# Mutations in a nanobody modelled against a DUF1902 domain-containing protein

The surface covered by the binder combined hydrophobic side chains on several strands, a short helical stretch, and loops bearing acidic residues. It belonged to a DUF1902 domain-containing protein from Pseudonocardiaceae, of which the sequence below may be one domain. The binder was a 125-residue nanobody (VHH). All structures and binding effects described here were computed, and none was measured.

Target sequence: MNSTIAIMLQFDWGTGPFWVSVDGEIPYDCCPDEINEVVPLSDELIDAVAEWDERMQRTYNDDVPQDSGIQDPEEEARWKDEGRELARRLKAEVGADVRVEYAPLGGAVEIIEG

Starting nanobody sequence: QVQLQESGGGLVQAGGSLRLSCAASGRLSDKTVMGWFRKAPGKEREFVAAIKLRNGKTYYADSVKGRFAFSRDNAKNTVYLQMNSLKPEDTAVYYCVAVEITIGYSGGVTVSKYWGQGTQVTVSS

Predicted complex (target, then binder):
């Protein structure tokens, strides 16, 4: 029986941005320094995803957690659009055999076709 | 080759606890992710918990978070699922799984997946 690997690009506080699953099950996150153990990605893409993730991670407010996040709606929208483009680049690098998804913050999961 | 053997299932009253074990024979690399799944009659097989062997990080289905704890014993090549505050809806056959993803020279991705035989957990009202 063939197993399907999926990689979901998803921001979540204190996690890696690459969420790996096998057959839509067994979910776990990978940091940028771990993801090449799962799928071969270019350093350029890994660095771009890391910078994208860190841009939101560093907005976490330890004193007032509810104030965390990108506050300007236009900047947040651009950040979400950048994540979607990074997911498209991820799909282009992993090819047809790996399912790629994008989970925009506050939105529904999107399947990335290329 | 890897073979997995589960143990520790049984009958318990609601609110009780059980500890499942999964012993692996053969080599497991630190790239392996170990997991537990469960299958109840009339339902699809459901993810329960996973552990990354590289760093011991654990992952749980929402339905078991806070009640189940996954751990391992490196010396015995064994992982454990501590199940507390059990509910009748936890009744199922529990399966251990080991998954390793490998990358070939050409960049191809291969999944190796090994299942145990299952152990029955029954939680009565």
């Amino acid at each position: 029986m063939n197993s399907t690997i999926a990689i979901m690009l998803q921001f979540d506080w204190g996690t890696g941005p690459f969420w790996v699953s096998v057959d839509g099950e067994i979910p776990y996150d990978c940091c940028p320094d771990e993801i090449n153990e799962v799928v071969p990605l270019s350093d350029e893409l890994i660095d771009a995803v890391a910078e994208w993730d860190e841009r939101m991670q560093r907005t976490y407010n330890d004193d007032v957690p509810q104030d965390s996040g990108i506050q300007d709606p236009e900047e947040e929208a651009r950040w979400k659009d950048e994540g979607r483009e990074l997911a498209r680049r991820l799909k282009a690098e992993v090819g047809a055999d790996v399912r790629v998804e994008y989970a925009p913050l506050g939105g529904a999961v999107e399947i990335i076709e290329g | 080759q890897v073979q997995l053997q589960e143990s520790g299932g049984g009958l318990v009253q609601a609110g009780g606890s059980l500890r499942l074990s999964c012993a692996a024979s053969g080599r497991l690399s630190d790239k392996t992710v170990m997991g537990w799944f469960r299958k109840a009659p009339g339902k699809e097989r459901e993810f329960v918990a996973a552990i990354k062997l590289r760093n011991g990080k654990t992952y749980y289905a929402d339905s078991v978070k806070g009640r189940f704890a996954f751990s391992r014993d490196n010396a015995k090549n064994t992982v454990y699922l501590q199940m507390n505050s059990l509910k009748p809806e936890d009744t199922a056959v529990y399966y251990c799984v080991a998954v390793e993803i490998t990358i070939g020279y050409s960049g191809g991705v291969t999944v190796s997946k090994y299942w145990g035989q299952g152990t029955q957990v029954t939680v009565s009202s």

Residues are numbered sequentially along each chain, without an antibody numbering scheme. In the starting model, the nanobody's CDR3 lay across target I5, V22 and V38 to P40, while framework residues F37 and F47 met target I26. CDR2 supplied Y59, beside target Y28 and D29, and the basic residues K52, R54 and K57, which paired with target E34, E37 and D29, respectively. Each design was made from the baseline, meaning the best design up to that point, and compared with it.

## Design 1: I103V

The predicted verdict on I103V was improved binding. In CDR3, isoleucine had rested against target V38, V39 and P40, whereas valine, one carbon smaller, met E37 and V38. Elsewhere, binder K113 gained a salt bridge with target E25. The shorter side chain may have let the loop settle more favorably against the helical stretch. This design became the baseline.

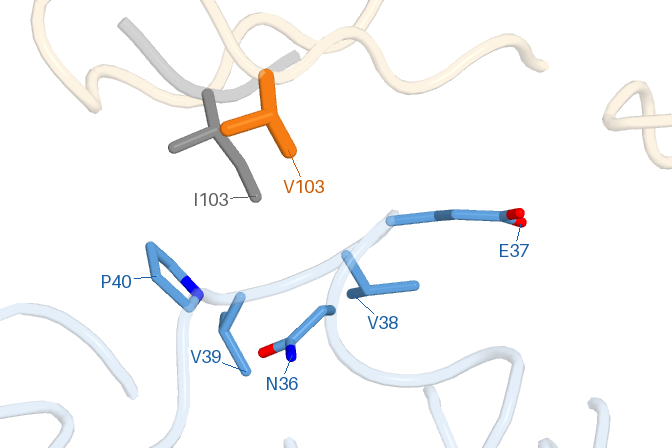
I103V beside target residues N36 to P40, with the old side chain in gray, the new one in orange and the target's residues in blue. The close-ups each come from a single predicted structure, whose polar contacts are dashed; the text goes by what most predictions agree on, which may be fewer bonds.

## Design 2: A50S

By the model's reckoning, the A50S variant was a far weaker binder than the baseline. A50, in CDR2, had only grazed target I26 and P27, and the serine variant could not be placed reliably on the target. The added hydroxyl may have brought unwanted bulk and polarity to a snug, nonpolar spot. Alanine was retained.

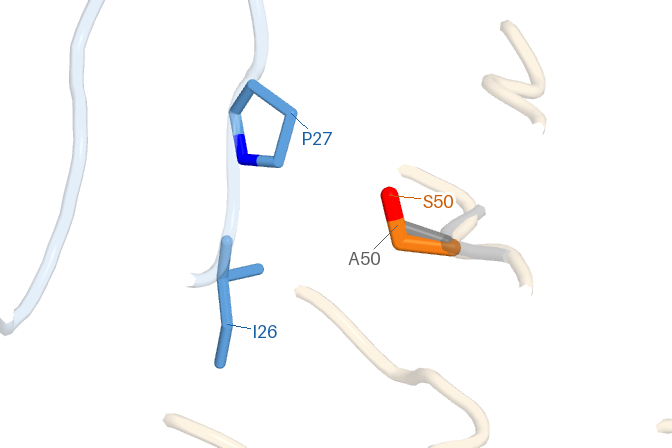
A50S near target I26 and P27, with the variant laid onto the earlier design's pose.

## Design 3: K31E/V111K

With K31E/V111K, much of the predicted affinity was lost. K31 in CDR1 had lain against target E37, and V111 in CDR3 against target S3 and I5. No dependable complex emerged for the variant. Glutamate might have been repelled by E37, and lysine might have been ill suited to the hydrophobic I5, but the two effects could not be separated. Neither mutation was kept.

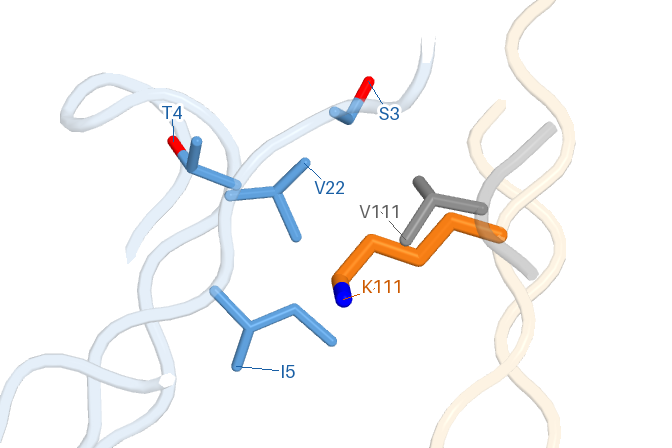
V111K near target S3, T4, I5 and V22, with the variant superposed on the earlier design's pose.

## Design 4: Y59F

For Y59F, the computed call was greatly weakened binding. This CDR2 tyrosine had contacted target W19 and Y28 and formed a hydrogen bond with target D29. Phenylalanine preserved the ring and removed only the hydroxyl, yet the binding mode became uncertain. This suggested that the hydrogen bond was an important anchor, and tyrosine stayed.

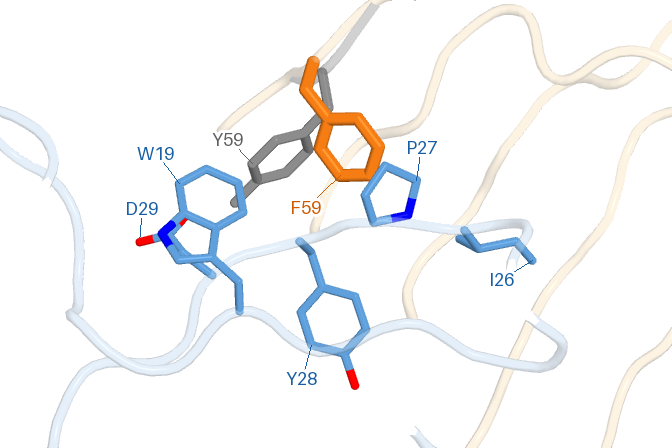
Y59F near target W19, Y28 and D29, with the variant overlaid on the earlier design's pose.

## Design 5: Y59S/V103R

The Y59S/V103R mutant was predicted to be strongly affinity-reducing and had no well-defined position on the target. Serine had a hydroxyl but was probably too short to reproduce tyrosine's bond to target D29, and it lacked the ring that met W19 and Y28. Arginine replaced a compact side chain beside target E37 and V38. Because the change at 59 could have accounted for the loss alone, the effect of V103R remained unknown. Both were discarded.

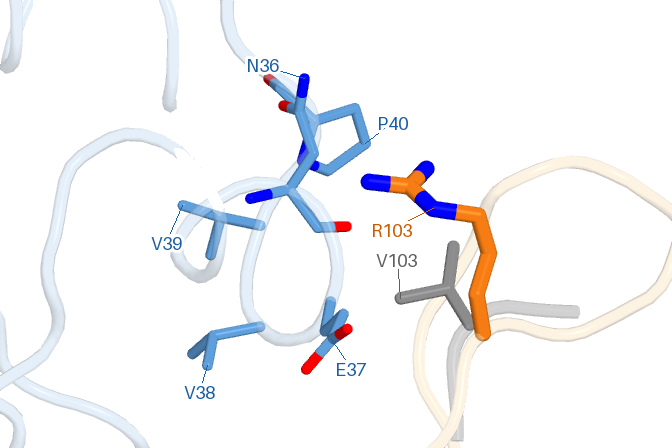
V103R beside target residues N36 to P40, with the variant laid onto the earlier design's pose.

## Design 6: K31R

The modelled verdict on K31R was much worse binding. Lysine had touched target E37, and arginine retained the positive charge that would ordinarily suit an acidic neighbor. Even so, the variant did not yield a trustworthy complex. The contacts did not explain this result, and the baseline was unchanged.

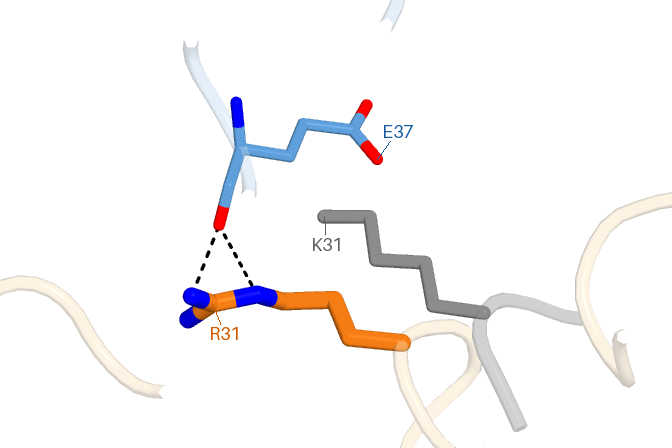
K31R beside target E37.

## Design 7: V111R

The model rated V111R a far weaker binder than the baseline and could not settle on its orientation. Valine had fitted against target S3 and I5. As in the earlier design containing V111K, a long, charged side chain replaced a small hydrophobic one, but here it was the only change. The site therefore appeared to favor compact, nonpolar packing, and valine was kept.

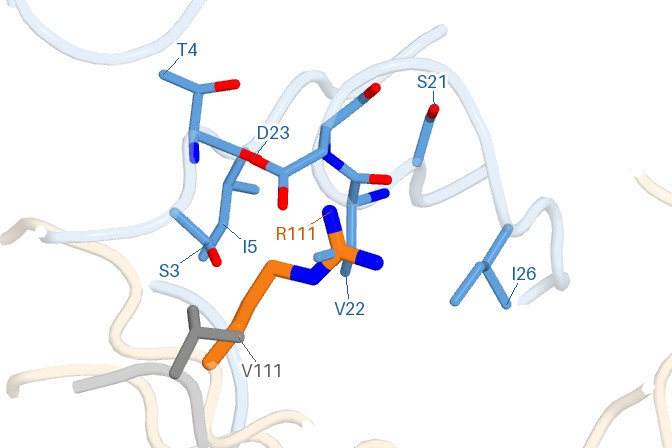
V111R near target S3, I5, V22 and D23, with the variant superposed on the earlier design's pose.

## Design 8: K113F

As a result of K113F, predicted affinity fell sharply. This CDR3 lysine had formed salt bridges with D23 and E25 in an acidic loop of the target. Phenylalanine could pair with neither carboxylate, and no convincing bound arrangement was found. Loss of the charge pairing was a likely cause, although the bulky ring may also have contributed. The mutation was dropped.

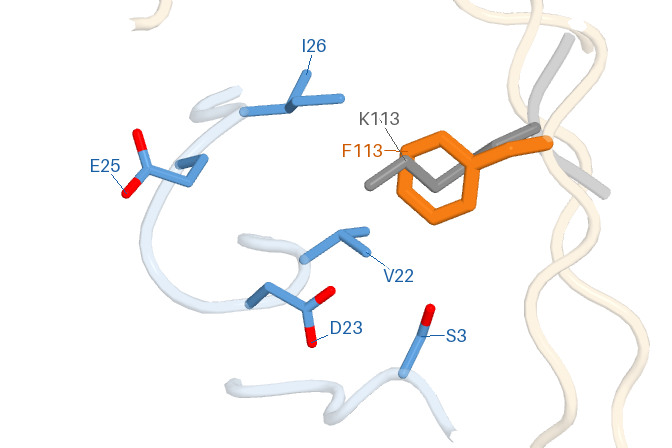
K113F near target V22, D23, E25 and I26.

## Design 9: V33P/V111G

Binding of V33P/V111G was computed to be far weaker than that of the baseline. V33 in CDR1 had leaned on target Y28, and V111 on target S3 and I5, but the variant's placement was too uncertain to assign contacts. Proline restricts the backbone and removes an amide hydrogen, while glycine leaves no side chain to cover I5. Either could have been responsible, and both valines remained.

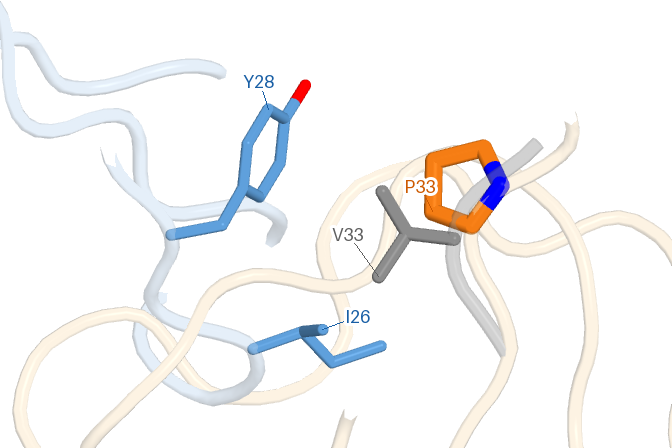
V33P near target I26 and Y28, with the variant overlaid on the earlier design's pose.

## Design 10: V109M

The model classed V109M as affinity-enhancing. Valine at this CDR3 position had made only marginal contact with target I5, V38 and P40. Methionine nestled against I5, V39, P40 and V98. Its longer, flexible, nonpolar side chain apparently reached into a hydrophobic patch that valine had left poorly covered. This design became the new baseline.

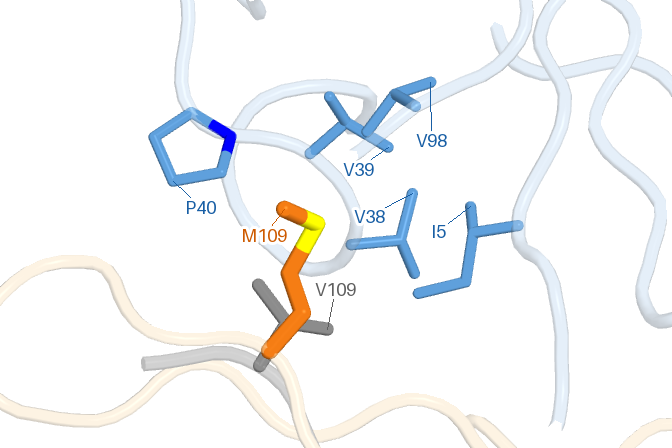
V109M among target I5, V38, V39, P40 and V98.

## Design 11: Y59T/I101M

The predicted verdict on Y59T/I101M was severely worsened binding, with no reliable complex. Y59 had contacted target W19 and Y28 and hydrogen-bonded to D29, including its backbone. I101 in CDR3 had sat among target I5, V22 and V38. Threonine lacked tyrosine's ring and reach, so the loss was consistent with the earlier replacements at 59. Methionine at 101 could not be judged separately, and neither mutation was carried forward.

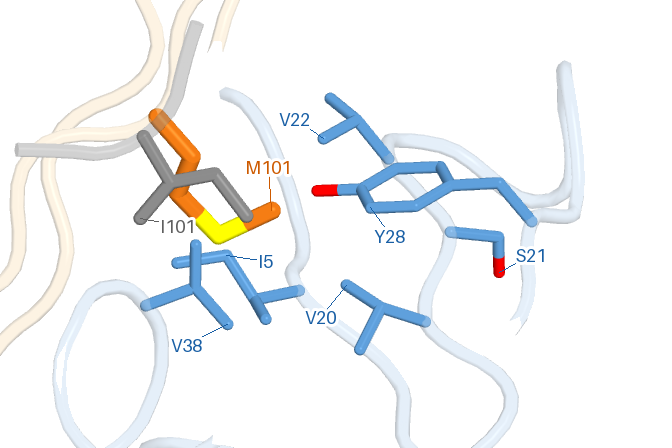
I101M near target I5, V22, Y28 and V38, with the variant laid onto the earlier design's pose.

## Design 12: K113M

By the model's estimate, K113M bound far more weakly than the baseline. The salt bridges to target D23 and E25 disappeared, and methionine merely brushed target I26. Because methionine resembles lysine in shape but is uncharged, this result, together with K113F, pointed to the positive charge as the important feature. Lysine was retained.

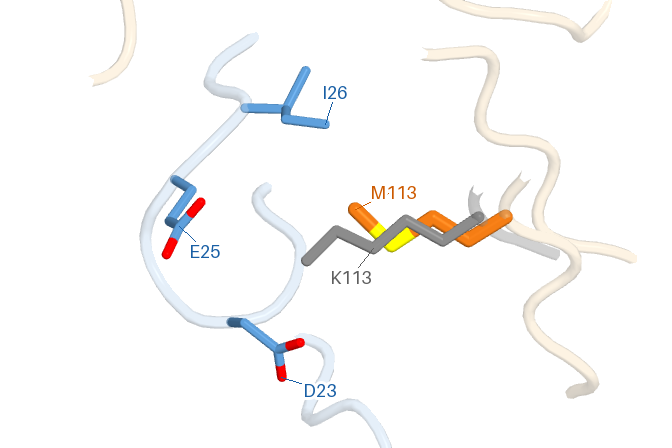
K113M near target D23, E25 and I26.

## Design 13: A50G/V99I

With A50G/V99I, predicted affinity was gained. Position 50 touched target I26 only lightly both before and after, and position 99 in CDR3 rested on target V22 and I26 in both designs. The unchanged partners did not explain the gain. Isoleucine may have filled the hydrophobic space more fully, or glycine may have eased crowding, in keeping with the A50S result. Neither could be credited alone, and both entered the baseline.

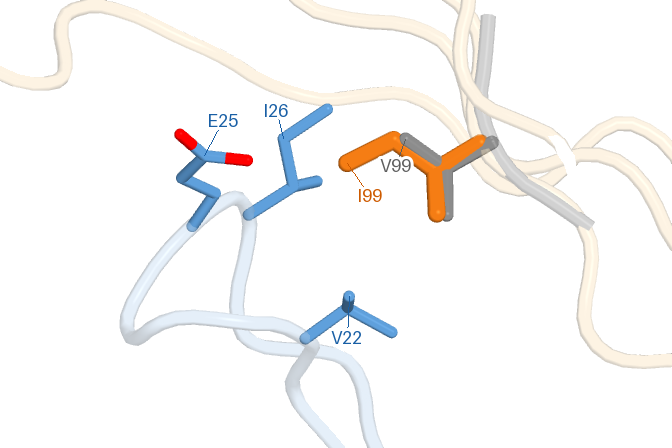
V99I beside target V22, E25 and I26.

## Design 14: S106G

For S106G, the computed call was essentially unchanged binding. Neither serine nor glycine at this CDR3 position made persistent contact with the target, so removing the side chain probably cost the interface little. The baseline kept serine.

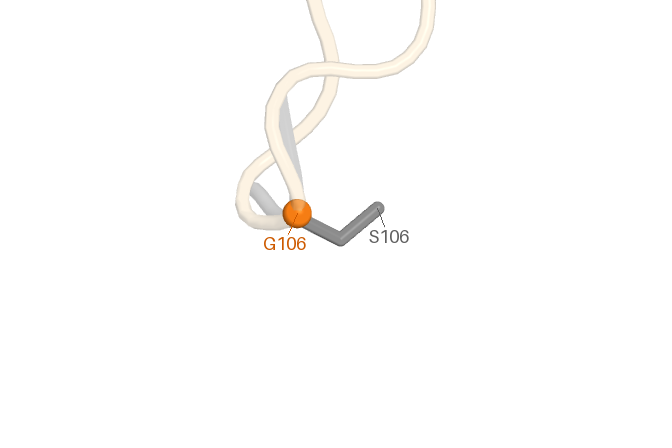
S106G, with no target residue close enough to be drawn.

## Design 15: K31T

K31T was predicted to be about affinity-neutral. In this baseline, lysine only skimmed target E37, whereas threonine lay against both E37 and V38. The closer contact brought no clear benefit, but the result suggested that a positive charge was not required at position 31. The mutation was not adopted.

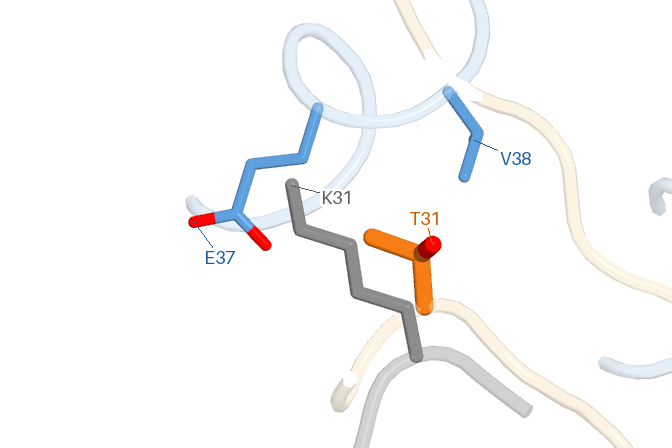
K31T beside target E37 and V38.

## Design 16: G35S

The modelled verdict on G35S was much poorer binding. G35 in CDR1 had been in slight contact with target I26, and serine made no lasting contact. In addition, binder V33 and F37 lost their packing with I26, and framework residue R45 lost a salt bridge with target E25. Even a small side chain here may have displaced I26 from its seat on the nanobody, disturbing the neighboring contacts. Glycine stayed.

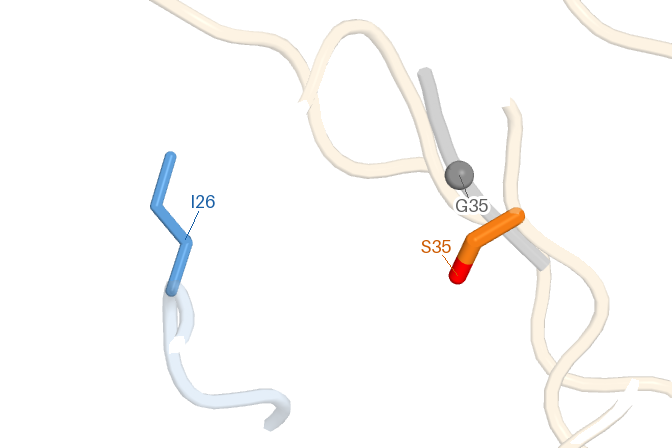
G35S near target I26.

## Design 17: K31T/N55D

By the model's reckoning, K31T/N55D was about as good a binder as the baseline. Threonine again replaced a glancing contact with target E37 by closer contact with E37 and V38. Position 55 in CDR2 had no stable target partner as either asparagine or aspartate, which may explain why a negative charge was tolerated despite the acidic target. The baseline stood.

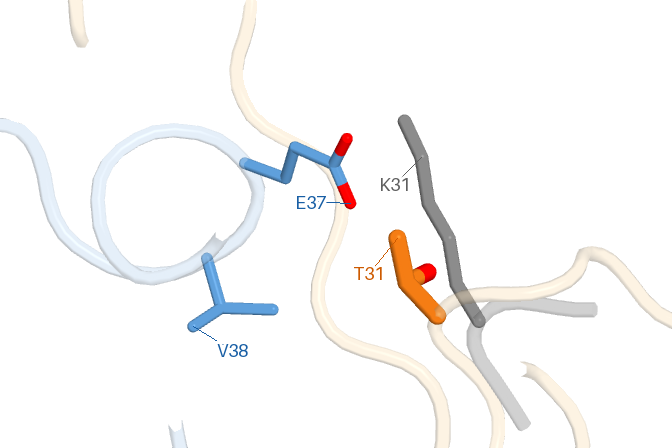
K31T, from the double mutant, beside target E37 and V38.

## The best design and what the target favored

The best design overall was design 13, which carried A50G/V99I/I103V/V109M. It had a confidently modelled interface and was predicted to bind far better than the starting nanobody.

Final nanobody sequence: QVQLQESGGGLVQAGGSLRLSCAASGRLSDKTVMGWFRKAPGKEREFVAGIKLRNGKTYYADSVKGRFAFSRDNAKNTVYLQMNSLKPEDTAVYYCVAIEITVGYSGGMTVSKYWGQGTQVTVSS

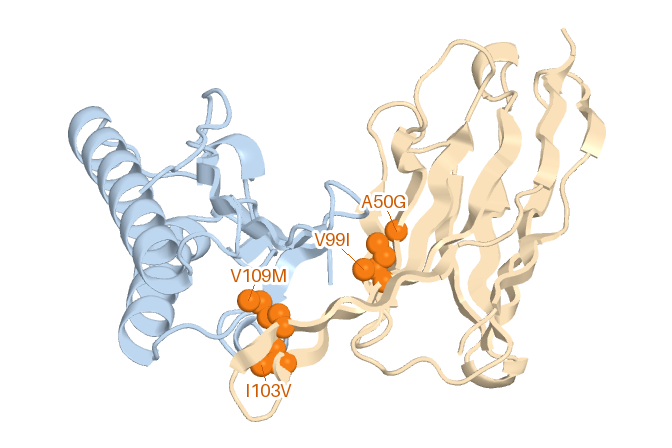
The final complex, with the target in pale blue, the binder in pale orange and the side chains that differ from the start as orange spheres.

The predictions favored nonpolar CDR3 side chains of suitable size over the target's hydrophobic surface. Binder I99, I101 and V111 together covered target I5, V22, I26 and V38. Valine was preferred to isoleucine at 103, beside the helical stretch, while methionine was preferred to valine at 109, where it reached target V39, P40 and V98. Target I26 was surrounded by binder V33, F37, F47, V97 and I99, and appeared to need the room left by glycine at 35 and glycine or alanine at 50.

Around this packing, the predictions favored polar partners for the target's acidic residues. The best-supported were tyrosine at 59, hydrogen-bonded to target D29, and a positive charge at 113, paired with target D23 and E25. Binder R45, K52, R54 and K57 also formed salt bridges, with target E25, E34, E37 and D29, respectively, but were never varied. Positions 55 and 106 tolerated the changes tried, and 31 tolerated threonine. The computed results argued against replacing Y59, neutralizing K113, placing serine at 35 or 50, or introducing arginine at 31 or 111.